User: The target is urease accessory protein UreE from Alphaproteobacteria.

Target sequence: MRVIDRILGSRLDEALAVRLHHLEHHDGVDFFTLQSADLGRRRLRATTGKGEEIALALPREQPLFDGAVLALERDYALIVRVAEQRWLRLVPQDKASAVELGYHAGNLHWRVQFEGDALLVALEAPIEDYLVRLAGLVASGRVQSSVKAPEVTSC

Starting minibinder sequence: NLERKLERARRLSRYISLTSADMEELAIDIAETAGVDEAATQEYIDQFNEVFDEFVQSRRDLKVAKREYLRAARRAGVIPKIPDNQ

The predicted pose of the binder on its target:
Amino acid sequence: MRVIDRILGSRLDEALAVRLHHLEHHDGVDFFTLQSADLGRRRLRATTGKGEEIALALPREQPLFDGAVLALERDYALIVRVAEQRWLRLVPQDKASAVELGYHAGNLHWRVQFEGDALLVALEAPIEDYLVRLAGLVASGRVQSSVKAPEVTSC
Amino acid sequence: NLERKLERARRLSRYISLTSADMEELAIDIAETAGVDEAATQEYIDQFNEVFDEFVQSRRDLKVAKREYLRAARRAGVIPKIPDNQ
Repeated sequence: MRVIDRILGSRLDEALAVRLHHLEHHDGVDFFTLQSADLGRRRLRATTGKGEEIALALPREQPLFDGAVLALERDYALIVRVAEQRWLRLVPQDKASAVELGYHAGNLHWRVQFEGDALLVALEAPIEDYLVRLAGLVASGRVQSSVKAPEVTSC
Repeated sequence: NLERKLERARRLSRYISLTSADMEELAIDIAETAGVDEAATQEYIDQFNEVFDEFVQSRRDLKVAKREYLRAARRAGVIPKIPDNQ
């Protein structure tokens, strides 16, 4: 188990970027992937993408961020990666359903975005937790639900 | 193998000590902000609960890691460098 007690810097830092680029070409880069909701945590045990067990013990002054470098050795680097945000896409079938859906999402403090006449709800917990709260609307066909795939960069 | 099992137990013990120290600091933060800044108090309570979950799970894992080390040391005929689990 590797104990991580500080962030070494960002993968965007020029000095780190050169070394990380070299390691990327030699399969030396590992990732600790977490949800955006966990970025505030200072104590967390996890397994990396390559199977390394880690324990975070960060000081209060060093919150996690996407691209944070947690380890950098001759043949190994460990980088924080925030998981792609998954969205639950909810399409109400009429105005009454849209009002009711918006009320529930607001009352439950869900993080949302609007996409035309659809509501996108950020999946920050298991999807079942969201669907249970909407069971009547979805089961009756008043709201259609689907999981929106993460968007690919336009290039 | 035996040395790796011992190292895991020692690193878990260190991590548990860090989580215990954090809970103590957070308890002080809660006491100092209670009735003065309720938003800060709630944030400290949330952090305490997260650290407590790490502490509890790590203690369970340490119990297992110690047992595995002691069994391996007995099979190897080596005097264990940590005491038996209670």

Every structure and binding outcome here comes from computation, not from experiment.

Is the variant with V to W at position 51 and S to Q at position 58 a stronger or weaker binder than the starting sequence?

Reply: Weaker, by prediction. Both mutations sit in the binder's second helix. Neither sequence is placed reliably on the target, so contacts cannot explain the drop. The start remains the parent sequence, the best so far and the basis for the next variant.

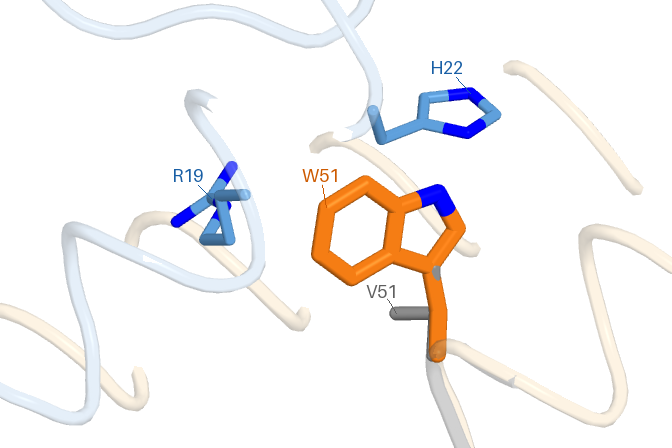
V to W at position 51 near target R19 and H22, with the old side chain overlaid in gray, the new one in orange and target residues in blue. The close-ups each come from a single predicted structure, whose polar contacts are dashed; a bond that most other predictions lack is treated as absent in the text.

User: How do R to K at position 8 and R to A at position 59 change binding?

Reply: They erode predicted binding. The first keeps a positive charge in helix 1, and the second removes one from helix 2. There is still no dependable binding mode to interpret, and neither is kept.

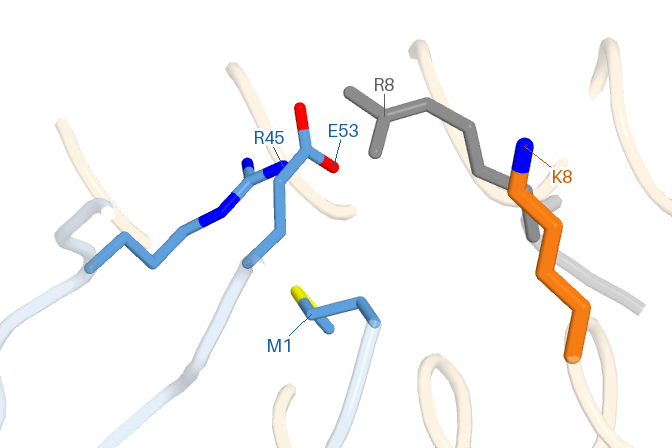
R to K at position 8, with target M1, R45 and E53.

User: Is the variant with Y to V at position 15 and Q to E at position 47 predicted to improve on the parent sequence?

Reply: No, it is a step backward. Helix 1 loses an aromatic ring and helix 2 gains an acid, but with the binder's placement uncertain, the cause is unclear. The parent sequence stands.

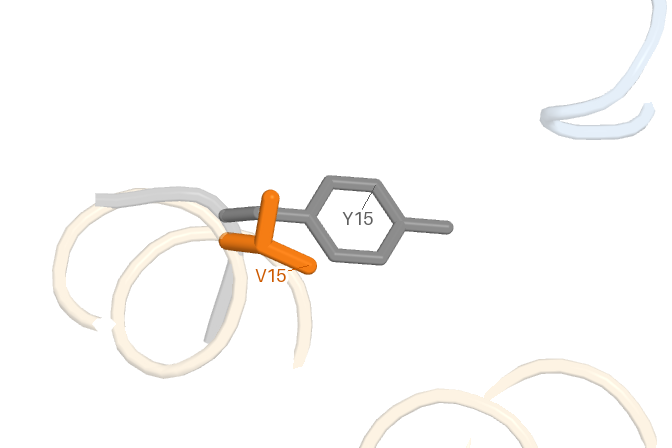
Y to V at position 15, overlaid, with no target residue near enough to draw.

User: What's the likely effect of E to L at position 54 and Q to E at position 57?

Reply: Likely a large gain in binding, and the model now settles on a definite complex. In helix 2, L54 rests against target R43, L44 and R45, while E57 lies against target R45. Arginine has a long hydrocarbon stem beneath its charged tip, so this strand may suit leucine better than glutamate, although the two mutations are not tested separately. This variant becomes the parent sequence.

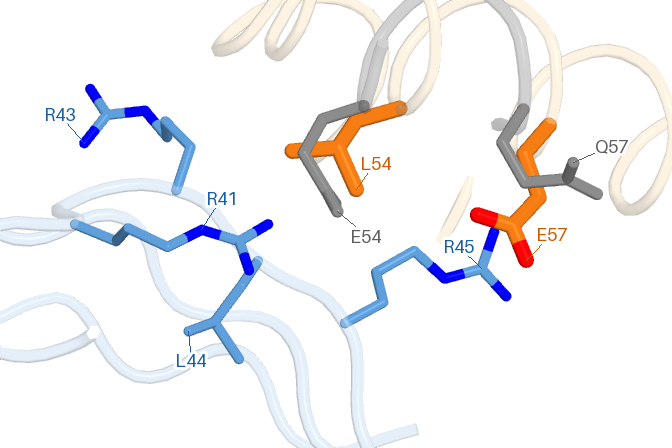
E to L at position 54 and Q to E at position 57, with target R41, R43, L44 and R45.

User: Might the variant with Y to T at position 15 and D to I at position 22 bind more poorly?

Reply: Yes, far poorer binding is expected, and the placement becomes unreliable. In the parent's helix 1, Y15 touches target M1, R45, A55, L56 and A57 and hydrogen-bonds to the backbone of target L44 and L56. Binder D22 forms a salt bridge with target R43. Threonine lacks tyrosine's reach and isoleucine has no charge, so either mutation could be responsible.

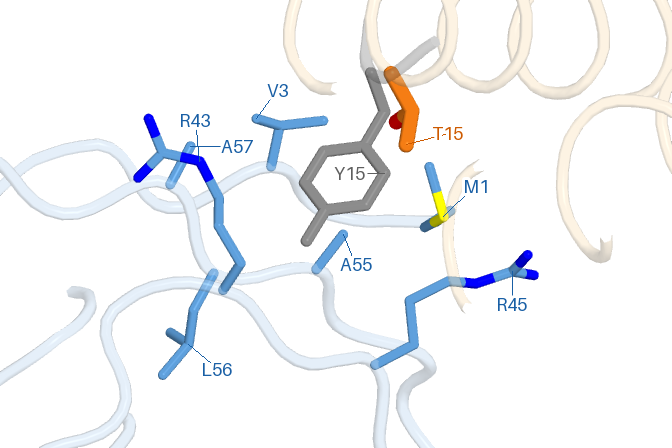
Y to T at position 15, overlaid on the parent complex near target M1, R45, A55, L56 and A57.

User: Are R to L at position 8, S to P at position 58 and D to L at position 61 likely to hurt the interaction?

Reply: Yes, they are predicted to hurt it badly, leaving no well-defined complex. In the parent, binder R8 pairs with target E53, while S58 hydrogen-bonds to target R45 and D61 forms a salt bridge with it. R8 and D61 also sit near like charges, but removing them gives up their salt bridges. Proline may distort helix 2 as well.

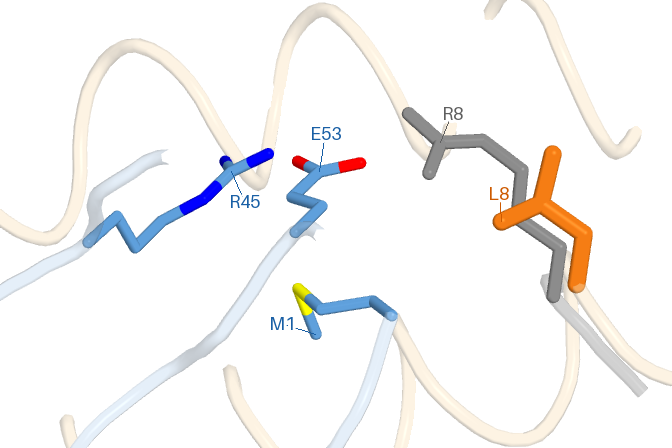
R to L at position 8, overlaid on the parent complex near target M1, R45 and E53.

User: Is the variant with Y to M at position 15 and S to Y at position 58 stronger or weaker than the parent sequence?

Reply: Neither, it is predicted to be about on par. M15 loses tyrosine's backbone hydrogen bonds but nestles against target V3, A55 and A57. Y58 leans on target R45 where serine makes a hydrogen bond. Elsewhere, binder E57 gains a salt bridge to target R45, and binder L54 loses touch with target L44. The gains plausibly offset the losses, and the parent sequence stays.

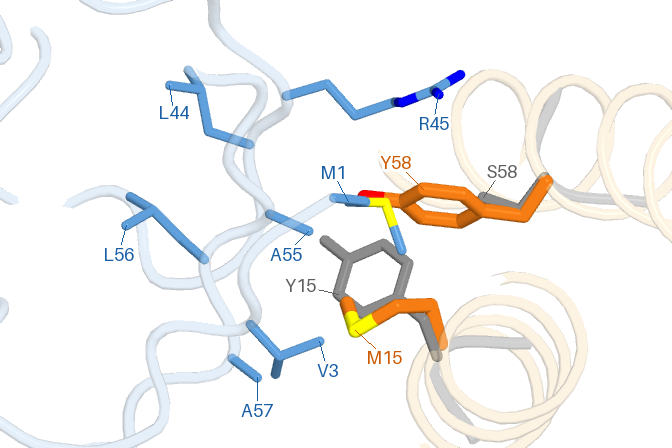
Y to M at position 15 and S to Y at position 58, with the parent overlaid, near target V3, R45, A55 and A57.

User: How do Y to L at position 44 and S to A at position 58 change binding?

Reply: They sharply erode predicted binding, and the docking becomes uncertain. Alanine cannot make serine's hydrogen bond to target R45, though the Y58 variant manages without it. Binder Y44, in helix 2, has no consistent target contact, so any effect there may be indirect, perhaps through the fold.

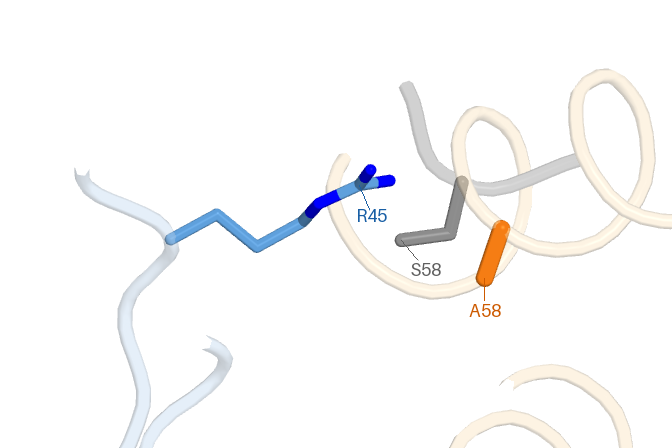
S to A at position 58, with target R45.

User: Is the variant with L to D at position 54 and S to D at position 58 an improvement?

Reply: No, it is a large predicted step backward, with no trustworthy placement. Acids might seem suited to target R43 and R45, but aspartate cannot reproduce leucine's nonpolar contact along that strand, and it forms helices poorly. This fits a need for leucine at position 54, though replacing S58, which hydrogen-bonds to target R45, may also contribute.

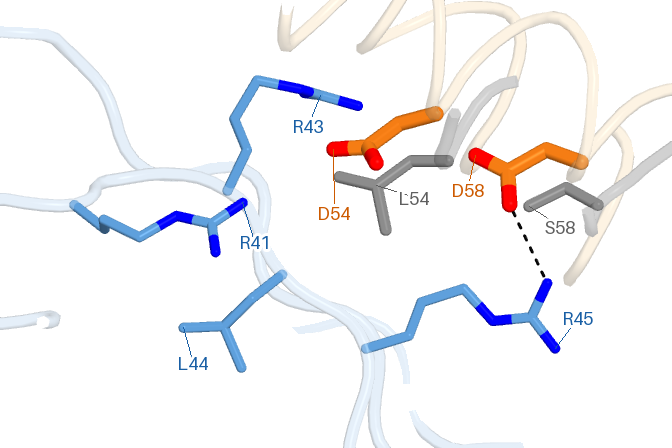
L to D at position 54 and S to D at position 58, with target R41, R43, L44 and R45.

User: What's the likely effect of R to I at position 11, D to S at position 22 and V to M at position 51?

Reply: A large loss in predicted binding, with no clear binding mode. In the parent, R11 hydrogen-bonds to the backbone of target M1, while D22 and V51 both meet target R43. Losing the acid and lengthening the valine side chain could both disturb that arginine, but no mutation is isolated.

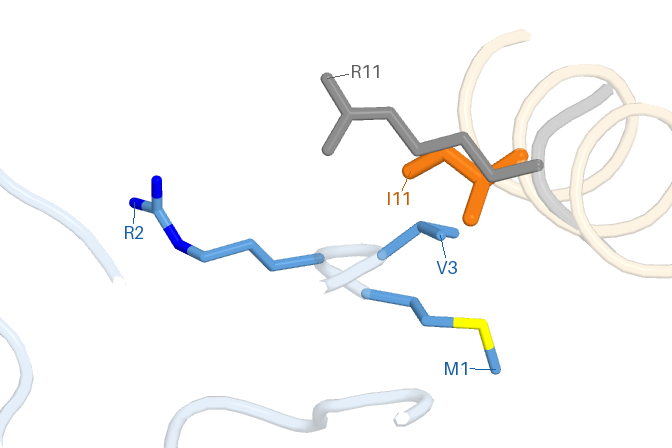
R to I at position 11, with target M1, R2 and V3.

User: Might the variant with R to G at position 11, D to Y at position 22 and E to Q at position 57 bind more poorly?

Reply: No, it is predicted to bind better. G11 gives up the backbone hydrogen bond and only grazes target M1 and V3. Y22 keeps contact with target R43 without the salt bridge, and Q57 just brushes target R45. Meanwhile, binder L18 now reaches target A57, and binder D61 is no longer close to the like charge of target E53. Less bulk at position 11 may let helix 1 settle differently, but the contacts explain the gain only partly. This becomes the parent sequence.

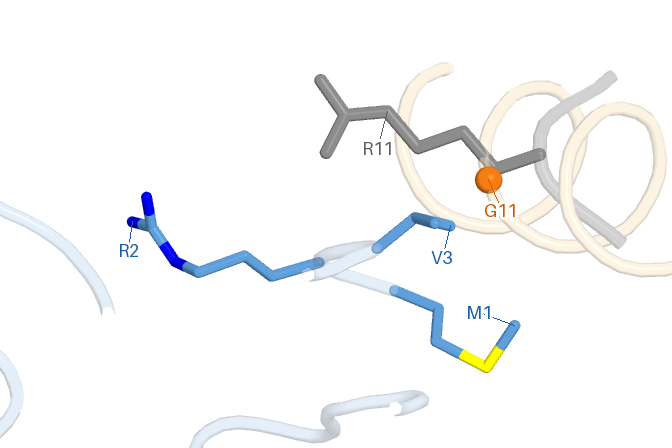
R to G at position 11, with target M1, R2 and V3.

User: Are L to W at position 18 and L to M at position 54 likely to hurt the interaction?

Reply: Yes, severe harm is predicted, and the complex is no longer well defined. The parent's L18 sits against target A57, and its L54 against target R43 through R45. Tryptophan may be too large and methionine too flexible, which suggests that shape matters as well as hydrophobicity.

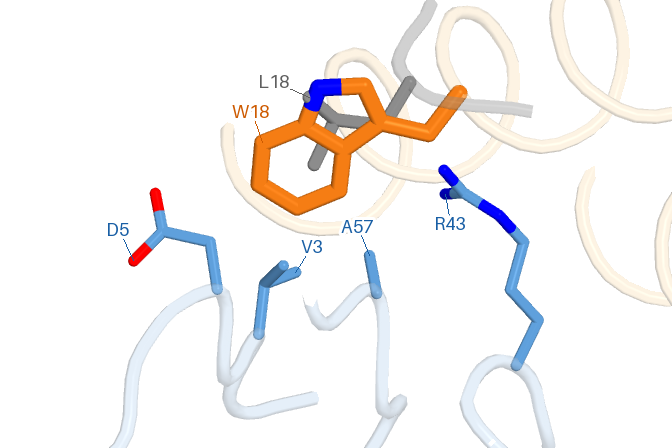
L to W at position 18, with target V3, D5, R43 and A57.

User: Is the variant with R to A at position 8 and E to K at position 25 a stronger or weaker binder?

Reply: Much weaker in the model, which cannot place it reliably. Alanine removes the salt bridge from binder R8 to target E53. E25, also in helix 1, only skims target R60, but lysine there could repel that arginine. Either charge change might account for the loss.

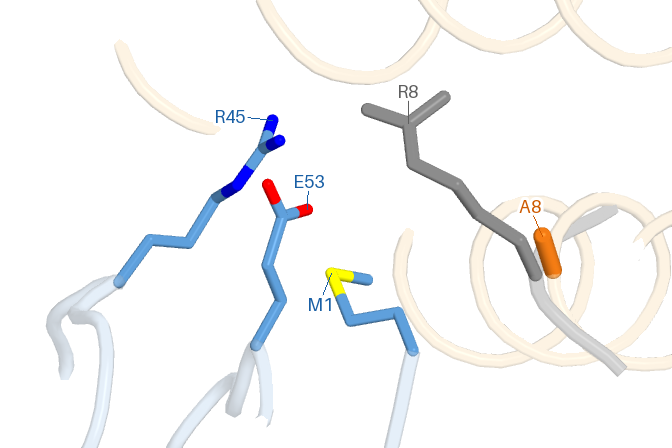
R to A at position 8, with target M1, R45 and E53.

User: How do G to W at position 11, L to I at position 18 and D to S at position 29 change binding?

Reply: They greatly erode predicted binding and leave the docking unresolved. Tryptophan adds a bulky ring where glycine lies beside target M1 and V3, which may crowd helix 1. Serine removes the salt bridge from binder D29 to target R60, and isoleucine reshapes the side chain facing target A57. This variant cannot separate those effects.

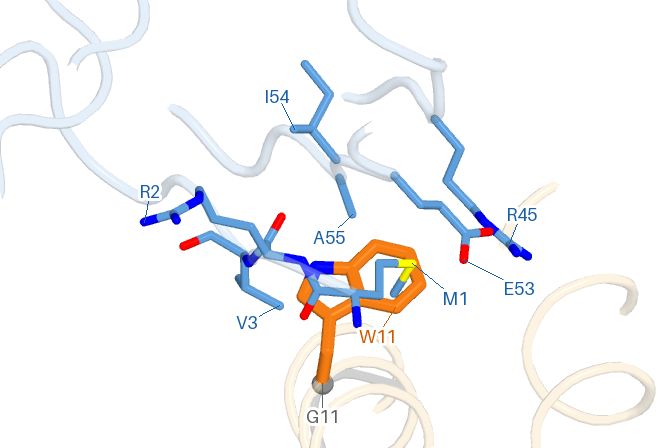
G to W at position 11, overlaid on the parent complex near target M1, V3, R45 and A55.

User: Is the variant with L to I at position 18 and Y to D at position 22 predicted to improve on the parent sequence?

Reply: Yes, by a wide margin. I18 keeps leucine's contact with target A57 and also touches target R43, while D22 replaces tyrosine's packing with a salt bridge to that arginine. Holding R43 by both packing and charge plausibly outweighs the lost contacts of binder Y15 with target V3 and A57, and of binder D29 with target R60. Neither mutation earns the credit alone, but the previous variant's loss now seems more likely to stem from W11 or S29. This becomes the parent sequence.

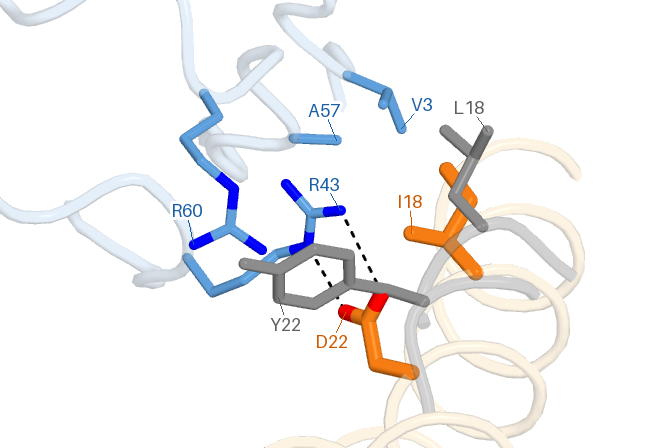
L to I at position 18 and Y to D at position 22, with target V3, R43, A57 and R60.

User: What's the likely effect of R to E at position 4, L to Y at position 54 and D to P at position 61?

Reply: A steep loss in binding is expected, with no dependable complex. Binder R4 pairs with target E52, so glutamate could turn attraction into repulsion. Tyrosine may not fit leucine's place along target R43 through R45. Proline removes the salt bridge to target R45 and may disrupt helix 2.

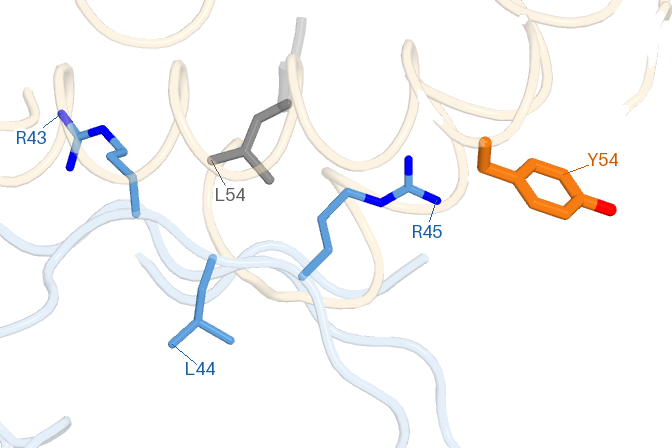
L to Y at position 54, overlaid on the parent complex near target R43, L44 and R45.

User: Might the variant with L to D at position 12 and D to N at position 61 bind more poorly?

Reply: Yes, much poorer binding is expected, and its position on the target is uncertain. L12 in helix 1 rests on target M1, a nonpolar partner ill suited to aspartate. N61 keeps roughly the shape of D61 but lacks the charge that pairs with target R45. Either could matter, and neither is kept.

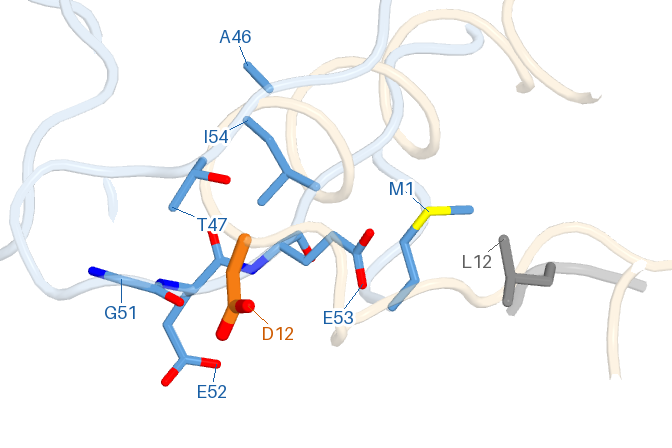
L to D at position 12, overlaid on the parent complex near target M1, E52 and E53.

User: Which sequence is best overall, and what does this target want from a binder?

Reply: The best predicted binder is: NLERKLERARGLSRYISITSADMEELAIDIAETAGVDEAATQEYIDQFNEVFDLFVQSRRDLKVAKREYLRAARRAGVIPKIPDNQ

It ranks far above the start and differs by R to G at position 11, L to I at position 18 and E to L at position 54. Positions 22 and 57 are back to their starting residues.

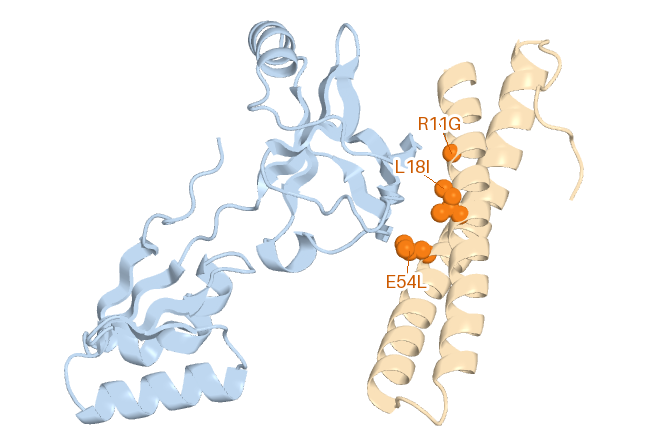
The whole final complex, with the target in pale blue, the binder in pale orange and side chains that differ from the start as orange spheres.

The predictions favor a nonpolar center laid across the target's strands. Binder L54 covers target R43 through R45, I18 meets target R43 and A57, and L12 covers target M1. Binder Y15 combines broad packing with hydrogen bonds to the backbone of target L44 and L56, although methionine is tolerated there alongside Y58.

Around that center, they favor complementary polar side chains. Binder R4, R8 and R14 pair with target E52, E53 and D5, respectively. Binder D22 pairs with target R43, while D61 and S58 hold target R45 through a salt bridge and a hydrogen bond. Position 11 appears to suit a small residue.

They disfavor variants with acids at positions 12 or 54, other replacements for L54, tryptophan at 11 or 18, proline in helix 2, or no charge at 8 or 61. Because these mutations all come in combinations, each preference is an inference.